Scientist: The starting design is a 90-residue minibinder, and its target is an MJ1316 RNA cyclic group end recognition domain-containing protein from the TACK group.

Target sequence: MKKAKVGSLVKNNTIAGILNKIKWSGEDLRSYAIVVVDRVSPTGIKEIPLSNNIAIKKDRLVVNEKVVIPIHRVVAVKKDGEVIWSRKTV

Starting binder: SKKRRLRYFNFLVPLLKKVNDKFMDGSSKEETENAMVKDTRKIGVSKSKAERVVELMMQFIIENAGTEEEYPSEKKILKLLKKGTDILAN

A model of the two together, with the target as the first chain:
């Protein structure tokens, strides 16, 4: 690596950043949920409360040490039922 | 002195990266803080200075998390590193 960019020392990942910010804030995780694409459900989406054990990896989420969800399938984050972030679609 | 301040500045670069890596991995806030304070004390600064510097880094990362920008500006990060150097030096 020929040079170190100071800006690259802190990398924002919109989903991981939002989720980890909530976790580090000490807020009640029961107030928050993620909305993911789920082709099995009638609506094509599923809500997963943050009160579940959600491990945040670089490119995926692991829910309750079992279910792996690619991070790109996250389409929204809700707080108290209100969308606070949503993936932009064209 | 200039030499000592440069040593502190150069230490803070990898420290910031480590804090950010732990944040993005979803590590426990408390475990991250404790580990980073231990690392910082190894350069010979007081526990109080180490705690203040680590808290500064963690707060910066929290405040900049979840934005649409992939990275904070280089100017913002350099300002943070200078502030951290001042804490360690004074």
């Amino acid at each position: 690596m020929k040079k170190a960019k100071v800006g690259s020392l802190v990398k924002n990942n919109t989903i991981a950043g939002i989720l980890n910010k909530i976790k580090w804030s000490g807020e009640d995780l029961r107030s928050y949920a993620i909305v993911v694409v789920d082709r099995v459900s009638p609506t094509g989406i599923k809500e997963i409360p943050l009160s579940n054990n959600i491990a945040i990896k670089k490119d995926r989420l692991v829910v309750n040490e079992k279910v792996v969800i690619p991070i790109h399938r996250v389409v929204a984050v809700k707080k108290d039922g209100e969308v606070i972030w949503s993936r932009k679609t064209v | 002195s200039k030499k000592r301040r440069l040593r502190y500045f150069n230490f803070l670069v990898p420290l910031l990266k480590k804090v950010n890596d732990k944040f993005m991995d979803g590590s426990s806030k408390e475990e991250t803080e404790n580990a980073m304070v231990k690392d910082t004390r190894k350069i010979g600064v007081s526990k109080s200075k180490a705690e203040r510097v680590v808290e500064l880094m963690m707060q910066f990362i929290i405040e900049n998390a979840g934005t649409e920008e992939e990275y904070p500006s280089e100017k913002k990060i350099l300002k943070l590193l200078k502030k951290g150097t001042d804490i360690l030096a004074n």

How does it sit?

Colleague: Every structure and verdict here is computed, with nothing measured. The binder's Phe23, Lys29, Thr32, Met58 and Ile62 gather around the target's helical Trp24. Binder helices 1, 3 and 4 cover a greasy loop segment carrying target Val6, Leu9 and Val10, while the binder loop after helix 3 runs along target Lys11 and Asn12.

Scientist: What does leucine in place of Glu70 do in that binder loop?

Colleague: It is predicted to be neutral, so the start remains the incumbent. Leucine gives up the salt bridge to target Lys11 but still rests against it and keeps the backbone hydrogen bond with target Asn12. The charge pair seems dispensable.

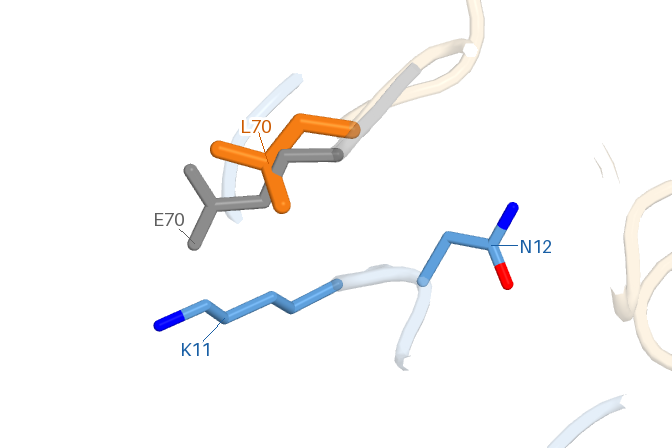
Leucine in place of Glu70 near target Lys11 and Asn12, with the old side chain gray, the new one orange and target residues blue. Only one of the repeated predictions is pictured each time, with dashes for its possible hydrogen bonds; the discussion ignores those that don't recur across predictions.

Scientist: And glutamate in place of Ser27, in the loop after helix 1?

Colleague: The modelled interaction gets stronger, and this mutant becomes the incumbent. Either residue bonds to target Trp24 through its backbone, so the gain may lie next door: binder Met24, Asp25 and Gly26 now engage target Lys58, Lys57 and Ile56, respectively, although hydrogen bonds to target Asn20 and Thr14 disappear.

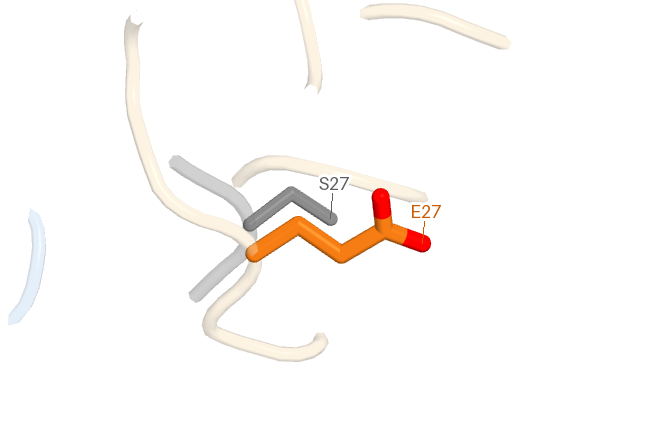
Glutamate in place of Ser27, with no target residue close enough to draw.

Scientist: What about arginine in place of Met58 in helix 3, with methionine in place of Glu70?

Colleague: The predicted effect is strongly negative, with no reliable pose to inspect. Met58 lies against target Trp24, where a charge may be hard to bury. Since position 70 tolerates leucine, I suspect the arginine, but it is never tried alone.

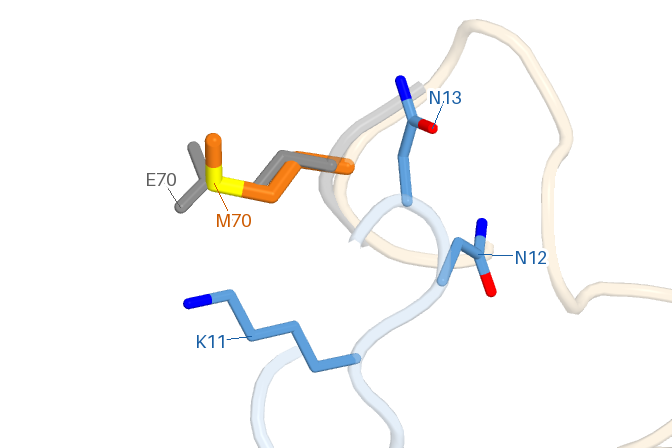
Methionine in place of Glu70, with target Lys11, Asn12 and Asn13.

Scientist: Suppose we take leucine in place of Asp25, in helix 1, and tyrosine in place of Asn64, in helix 3.

Colleague: That is predicted to impair binding. Tyrosine reaches target Val10 and Asn12, where asparagine only grazes the latter. However, Leu25 loses the backbone bond to target Lys57, and its neighbours release target Ile56 and Lys58. The added packing apparently cannot compensate.

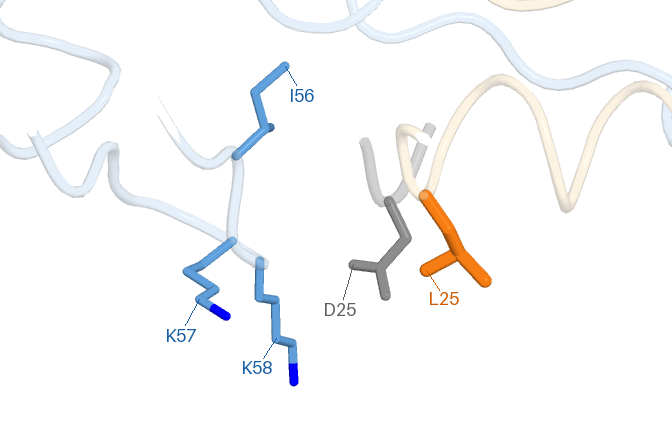
Leucine in place of Asp25, with target Ile56, Lys57 and Lys58.

Scientist: How about alanine in place of Glu27 and tryptophan in place of Ser28?

Colleague: Together they are predicted to be severely deleterious, and the binder cannot be placed with confidence. In the incumbent, Glu27 bonds to target Trp24 and Ser28 just brushes it. A bulky ring might disrupt this loop, but either swap could be responsible.

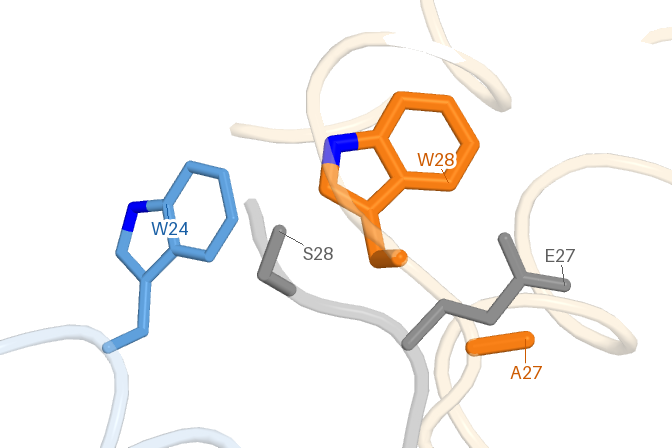
Tryptophan in place of Ser28 and alanine in place of Glu27, with target Trp24.

Scientist: What happens with tyrosine in place of Ile61, in helix 3?

Colleague: The modelled interaction gets much weaker. Both side chains touch target Val10, and binder Asn20 even gains contact with target Leu9, so the contacts leave this unexplained. Perhaps the larger, polar-tipped ring fits poorly between the binder's helices.

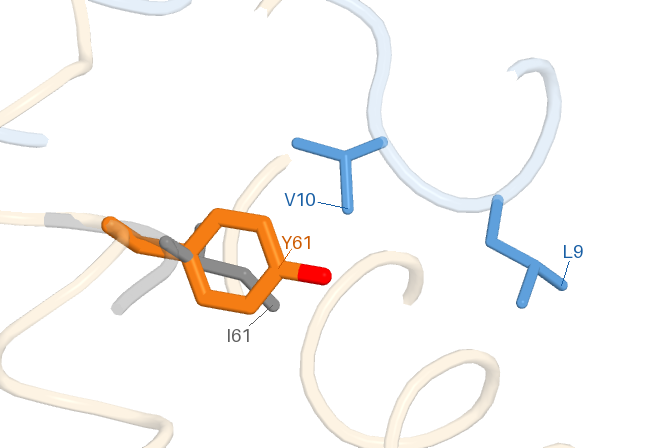
Tyrosine in place of Ile61, with target Leu9 and Val10.

Scientist: And leucine in place of Asp25, paired with tyrosine in place of Ile77 in helix 4?

Colleague: This mutant is predicted to diminish binding. Tyr77 keeps isoleucine's contact with target Val6, but binder Val13 leaves target Leu9, and the hold on target Ile56 through Lys58 loosens again. That recurring loss casts suspicion on Leu25 without isolating it.

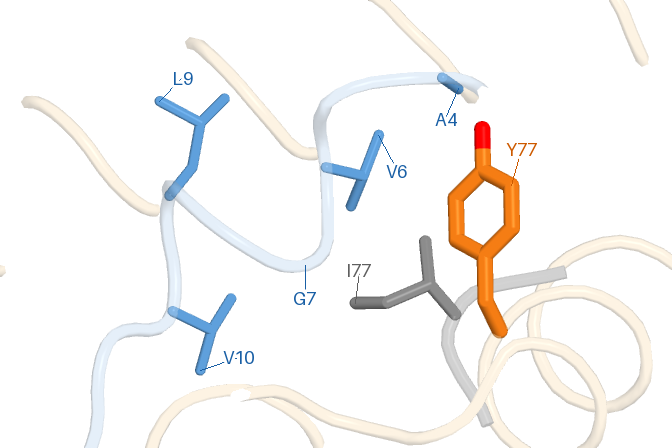
Tyrosine in place of Ile77, with target Ala4, Val6, Gly7, Leu9 and Val10.

Scientist: What of the shorter aspartate in place of Glu69?

Colleague: Predicted binding is essentially unchanged, and the incumbent stays. Position 69 loses its backbone bond to target Asn12, and binder Glu70 lets go of target Lys11 and Asn12. This part of the loop seems to have some slack.

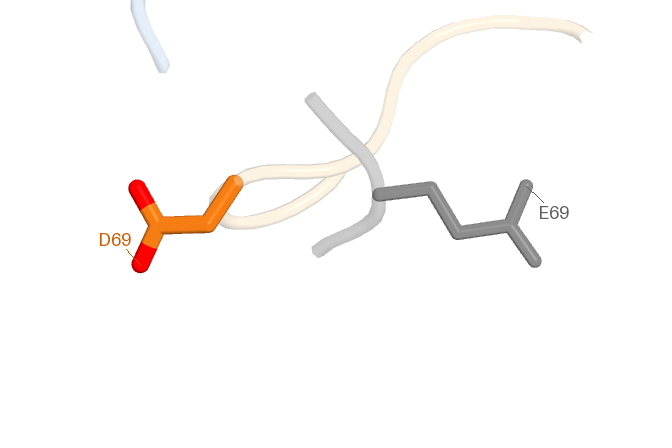
Aspartate in place of Glu69, with the old binder laid onto the new pose and no target residue near enough to draw.

Scientist: Consider leucine in place of Met24 and serine in place of Gly26, around the end of helix 1.

Colleague: The predicted effect is negative. Methionine lies against target Thr14, Gly17 and Lys58, bonding to the last through its backbone, whereas branched leucine hardly reaches the target. Serine hydrogen-bonds to target Asn20 and Ile56, but glycine's backbone pairing with Ile56 goes, as does binder Asp25's bond to target Lys57. Either swap could disturb the local shape.

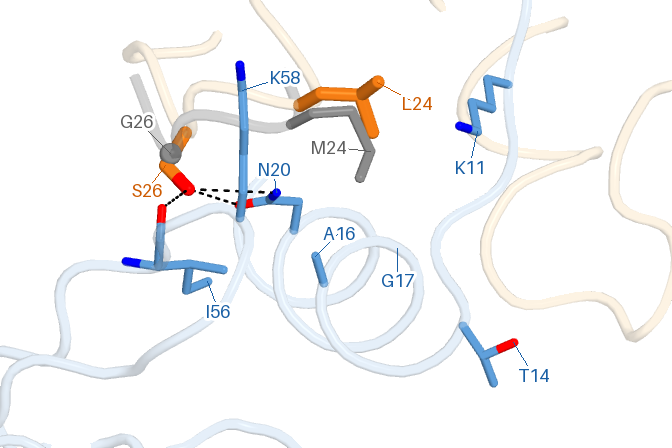
Leucine in place of Met24 and serine in place of Gly26, with target Lys11, Thr14, Ala16, Gly17, Asn20, Ile56 and Lys58.

Scientist: What does aspartate in place of Asn64 do?

Colleague: It is predicted to be neutral and is not kept. A glancing contact with target Asn12 becomes a backbone hydrogen bond, and binder Thr67 regains target Thr14, while binder Met24 loses packing against target Lys58. These changes may offset each other.

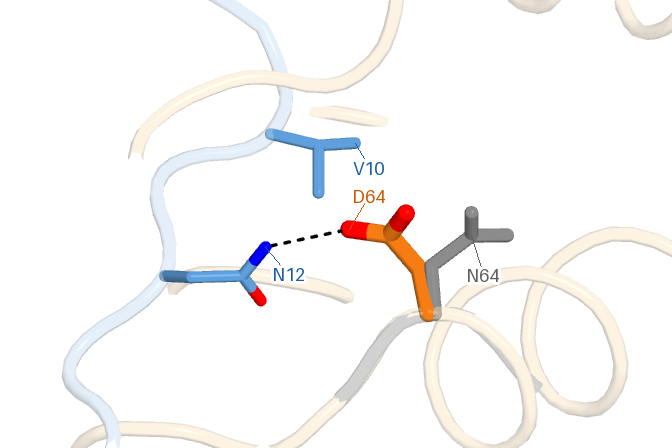
Aspartate in place of Asn64, with target Val10 and Asn12.

Scientist: How do valine in place of Gly66 and tryptophan in place of Tyr71 fare in the adjoining loop?

Colleague: The modelled interaction gets weaker. Valine loses glycine's backbone pairing with target Asn12, and binder Thr67 and Glu69 lose bonds there too. The ring at 71 shifts from target Gly7, Ser8 and Lys11 to Val10, Lys11 and Asn12. Glycine may allow a bend that valine resists, though the larger ring could also displace the loop.

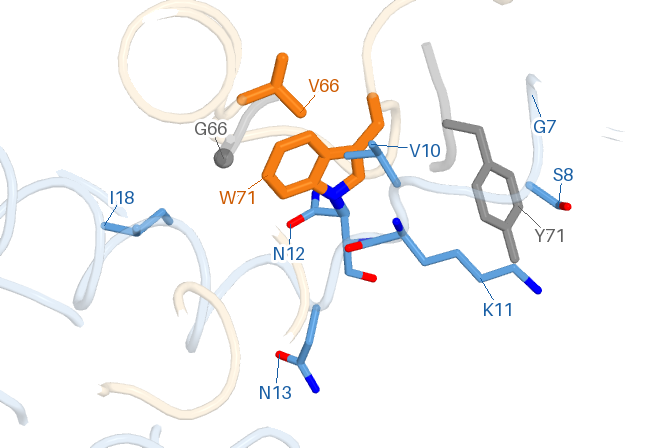
Tryptophan in place of Tyr71 and valine in place of Gly66, with target Gly7, Ser8, Val10, Lys11, Asn12, Asn13 and Ile18.

Scientist: And leucine in place of Glu27, with aspartate in place of Glu74 in helix 4?

Colleague: The predicted effect is negligible, so neither is kept. Leu27 preserves the backbone bond to target Trp24, suggesting that glutamate's charge is not essential. Asp74 stays against target Val6, adding contact with target Lys5 and hydrogen bonds to the backbone of Val6 and Gly7, without evident net benefit.

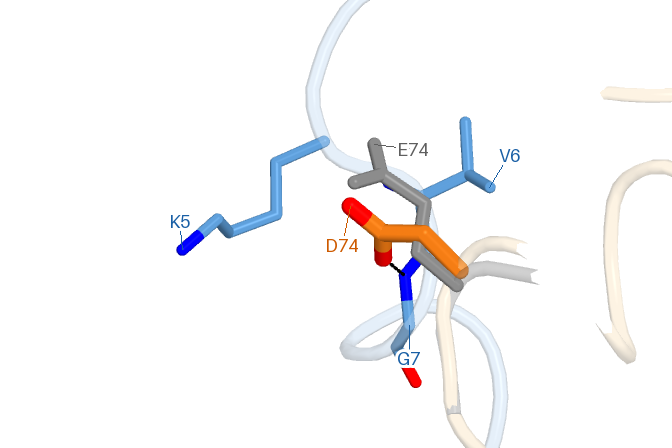
Aspartate in place of Glu74, with target Lys5, Val6 and Gly7.

Scientist: What about tryptophan in place of Phe23, in helix 1, plus arginine in place of Tyr71?

Colleague: They are predicted to impair binding drastically, leaving no trustworthy pose. Phe23 nestles against target Gly17, Asn20, Lys21 and Trp24, where a larger ring may not fit. Arginine, meanwhile, would bring positive charge to a position beside target Lys11. The two effects cannot be separated.

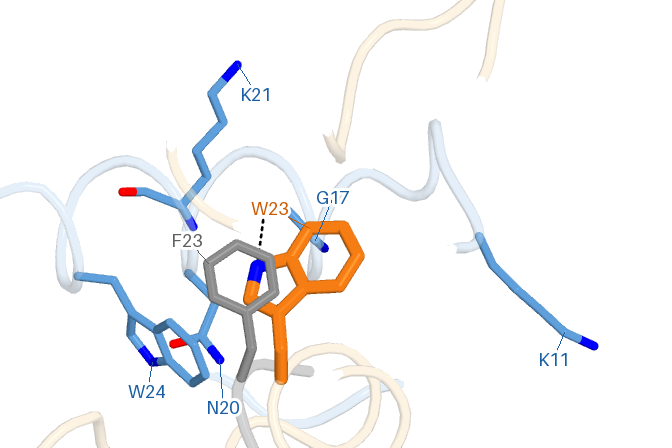
Tryptophan in place of Phe23, with target Lys11, Gly17, Asn20, Lys21 and Trp24.

Scientist: Take valine in place of Pro72, just before helix 4, and valine in place of Ile77.

Colleague: The pair is predicted to boost binding and becomes the incumbent. Unlike proline, valine has a backbone NH to donate, and Val72 forms a backbone hydrogen bond with target Val10 while still lying against it. Val77 touches target Leu9 as well as Val6. Binder Asn20 gains a bond to target Lys11's backbone, while Glu70's salt bridge goes. The new backbone pairing is a plausible cause, but neither swap is tested alone.

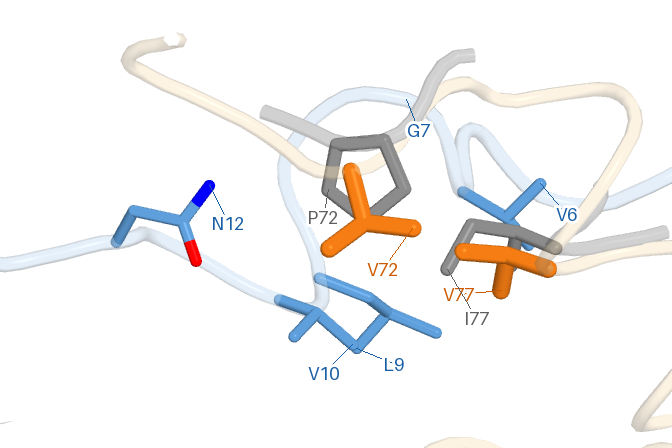
Valine in place of both Pro72 and Ile77, with target Val6, Gly7, Leu9, Val10 and Asn12.

Scientist: What does glutamine in place of Met24 do?

Colleague: It is predicted to be beneficial, and it joins the incumbent. Methionine here lies against target Asn12, Asn13, Ala16 and Gly17. Glutamine has similar reach and keeps the backbone pairing with target Lys58, but its amide also hydrogen-bonds to both the side chain and backbone of target Asn13. A polar tip seems to suit this polar site.

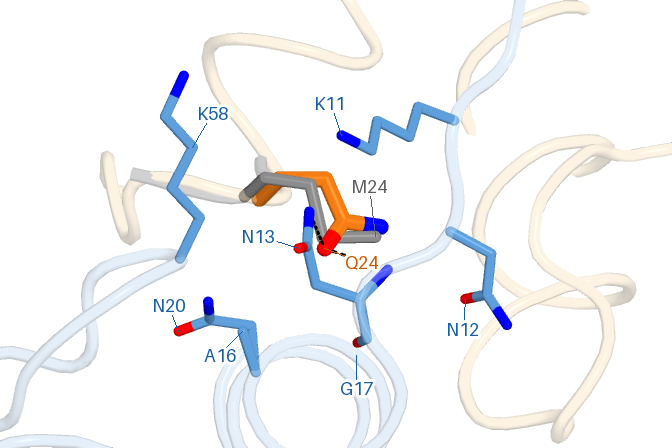
Glutamine in place of Met24, with target Lys11, Asn12, Asn13, Ala16, Gly17, Asn20 and Lys58.

Scientist: And leucine in place of Glu69?

Colleague: The modelled interaction is about as strong as before, so glutamate stays. Both residues bond to target Asn12 through the backbone. As with aspartate, the side chain seems to matter little.

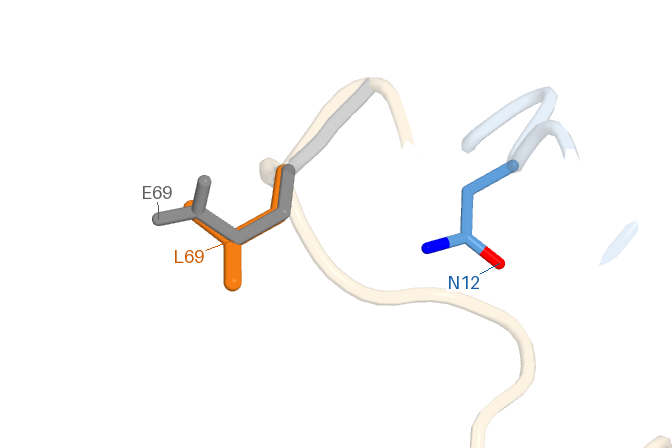
Leucine in place of Glu69, with target Asn12.

Scientist: How about valine in place of Lys29, in helix 2, and tryptophan in place of Glu74?

Colleague: That is predicted to diminish binding sharply. Val29 still touches target Trp24, and Trp74 keeps target Val6 while trading Gly7 for Lys3. Farther away, binder Gln24 loses its packing on target Asn13 and its bonds to the backbones of target Asn13 and Lys58. Either swap may be shifting the binder.

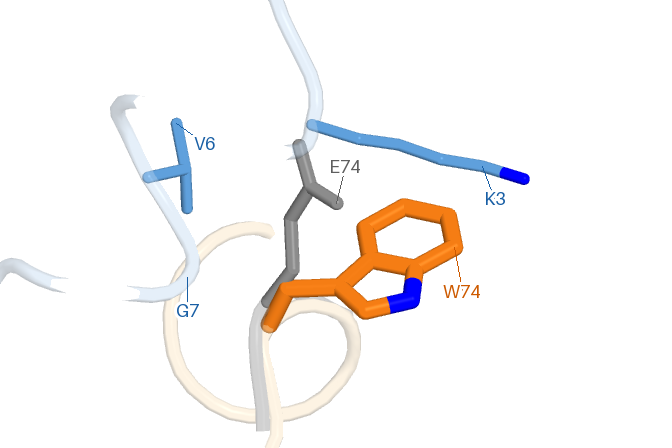
Tryptophan in place of Glu74, with target Lys3, Val6 and Gly7.

Scientist: Which design comes out best overall?

Colleague: The one carrying Gln24, Glu27, Val72 and Val77. It is predicted to bind far better than the start, with a confidently modelled interface.

Final binder: SKKRRLRYFNFLVPLLKKVNDKFQDGESKEETENAMVKDTRKIGVSKSKAERVVELMMQFIIENAGTEEEYVSEKKVLKLLKKGTDILAN

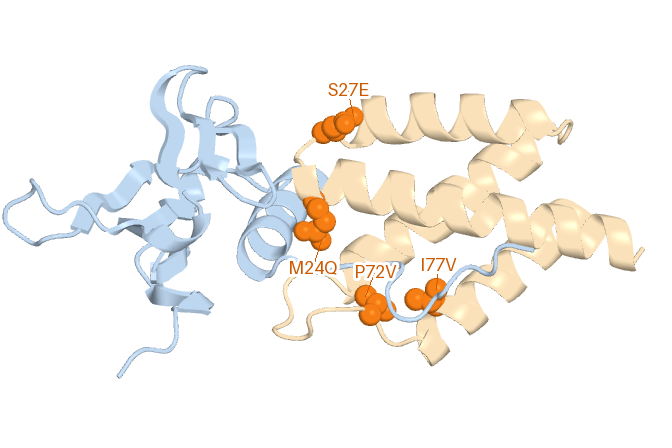
The final complex, with the target pale blue, the binder pale orange and side chains that differ from the start as orange spheres.

Scientist: So what does this target want from a binder?

Colleague: The predictions favor nonpolar cover for two patches. Target Trp24 is surrounded by binder Phe23, Met58, Ile62, Thr32 and Lys29. Target Val6, Leu9 and Val10 meet aliphatic side chains at binder positions 13, 16, 72, 77, 78 and 81.

Between and beside these patches, they favor hydrogen bonds: a long amide at binder position 24 for target Asn13, Asp25 and Gly26 along target Ile56 through Lys58, Gly66 and Thr67 at target Asn12, and a free backbone NH at 72 for target Val10. Binder positions 69 and 70 appear not to need their charges.

The clearest thing to avoid is tyrosine at binder position 61. Large aromatics at 23, 28, 74 or 77, tryptophan or arginine at 71, arginine at 58, leucine at 24 or 25, and replacement of either loop glycine also accompany weaker predicted binding, though only in paired swaps, so those warnings are less certain.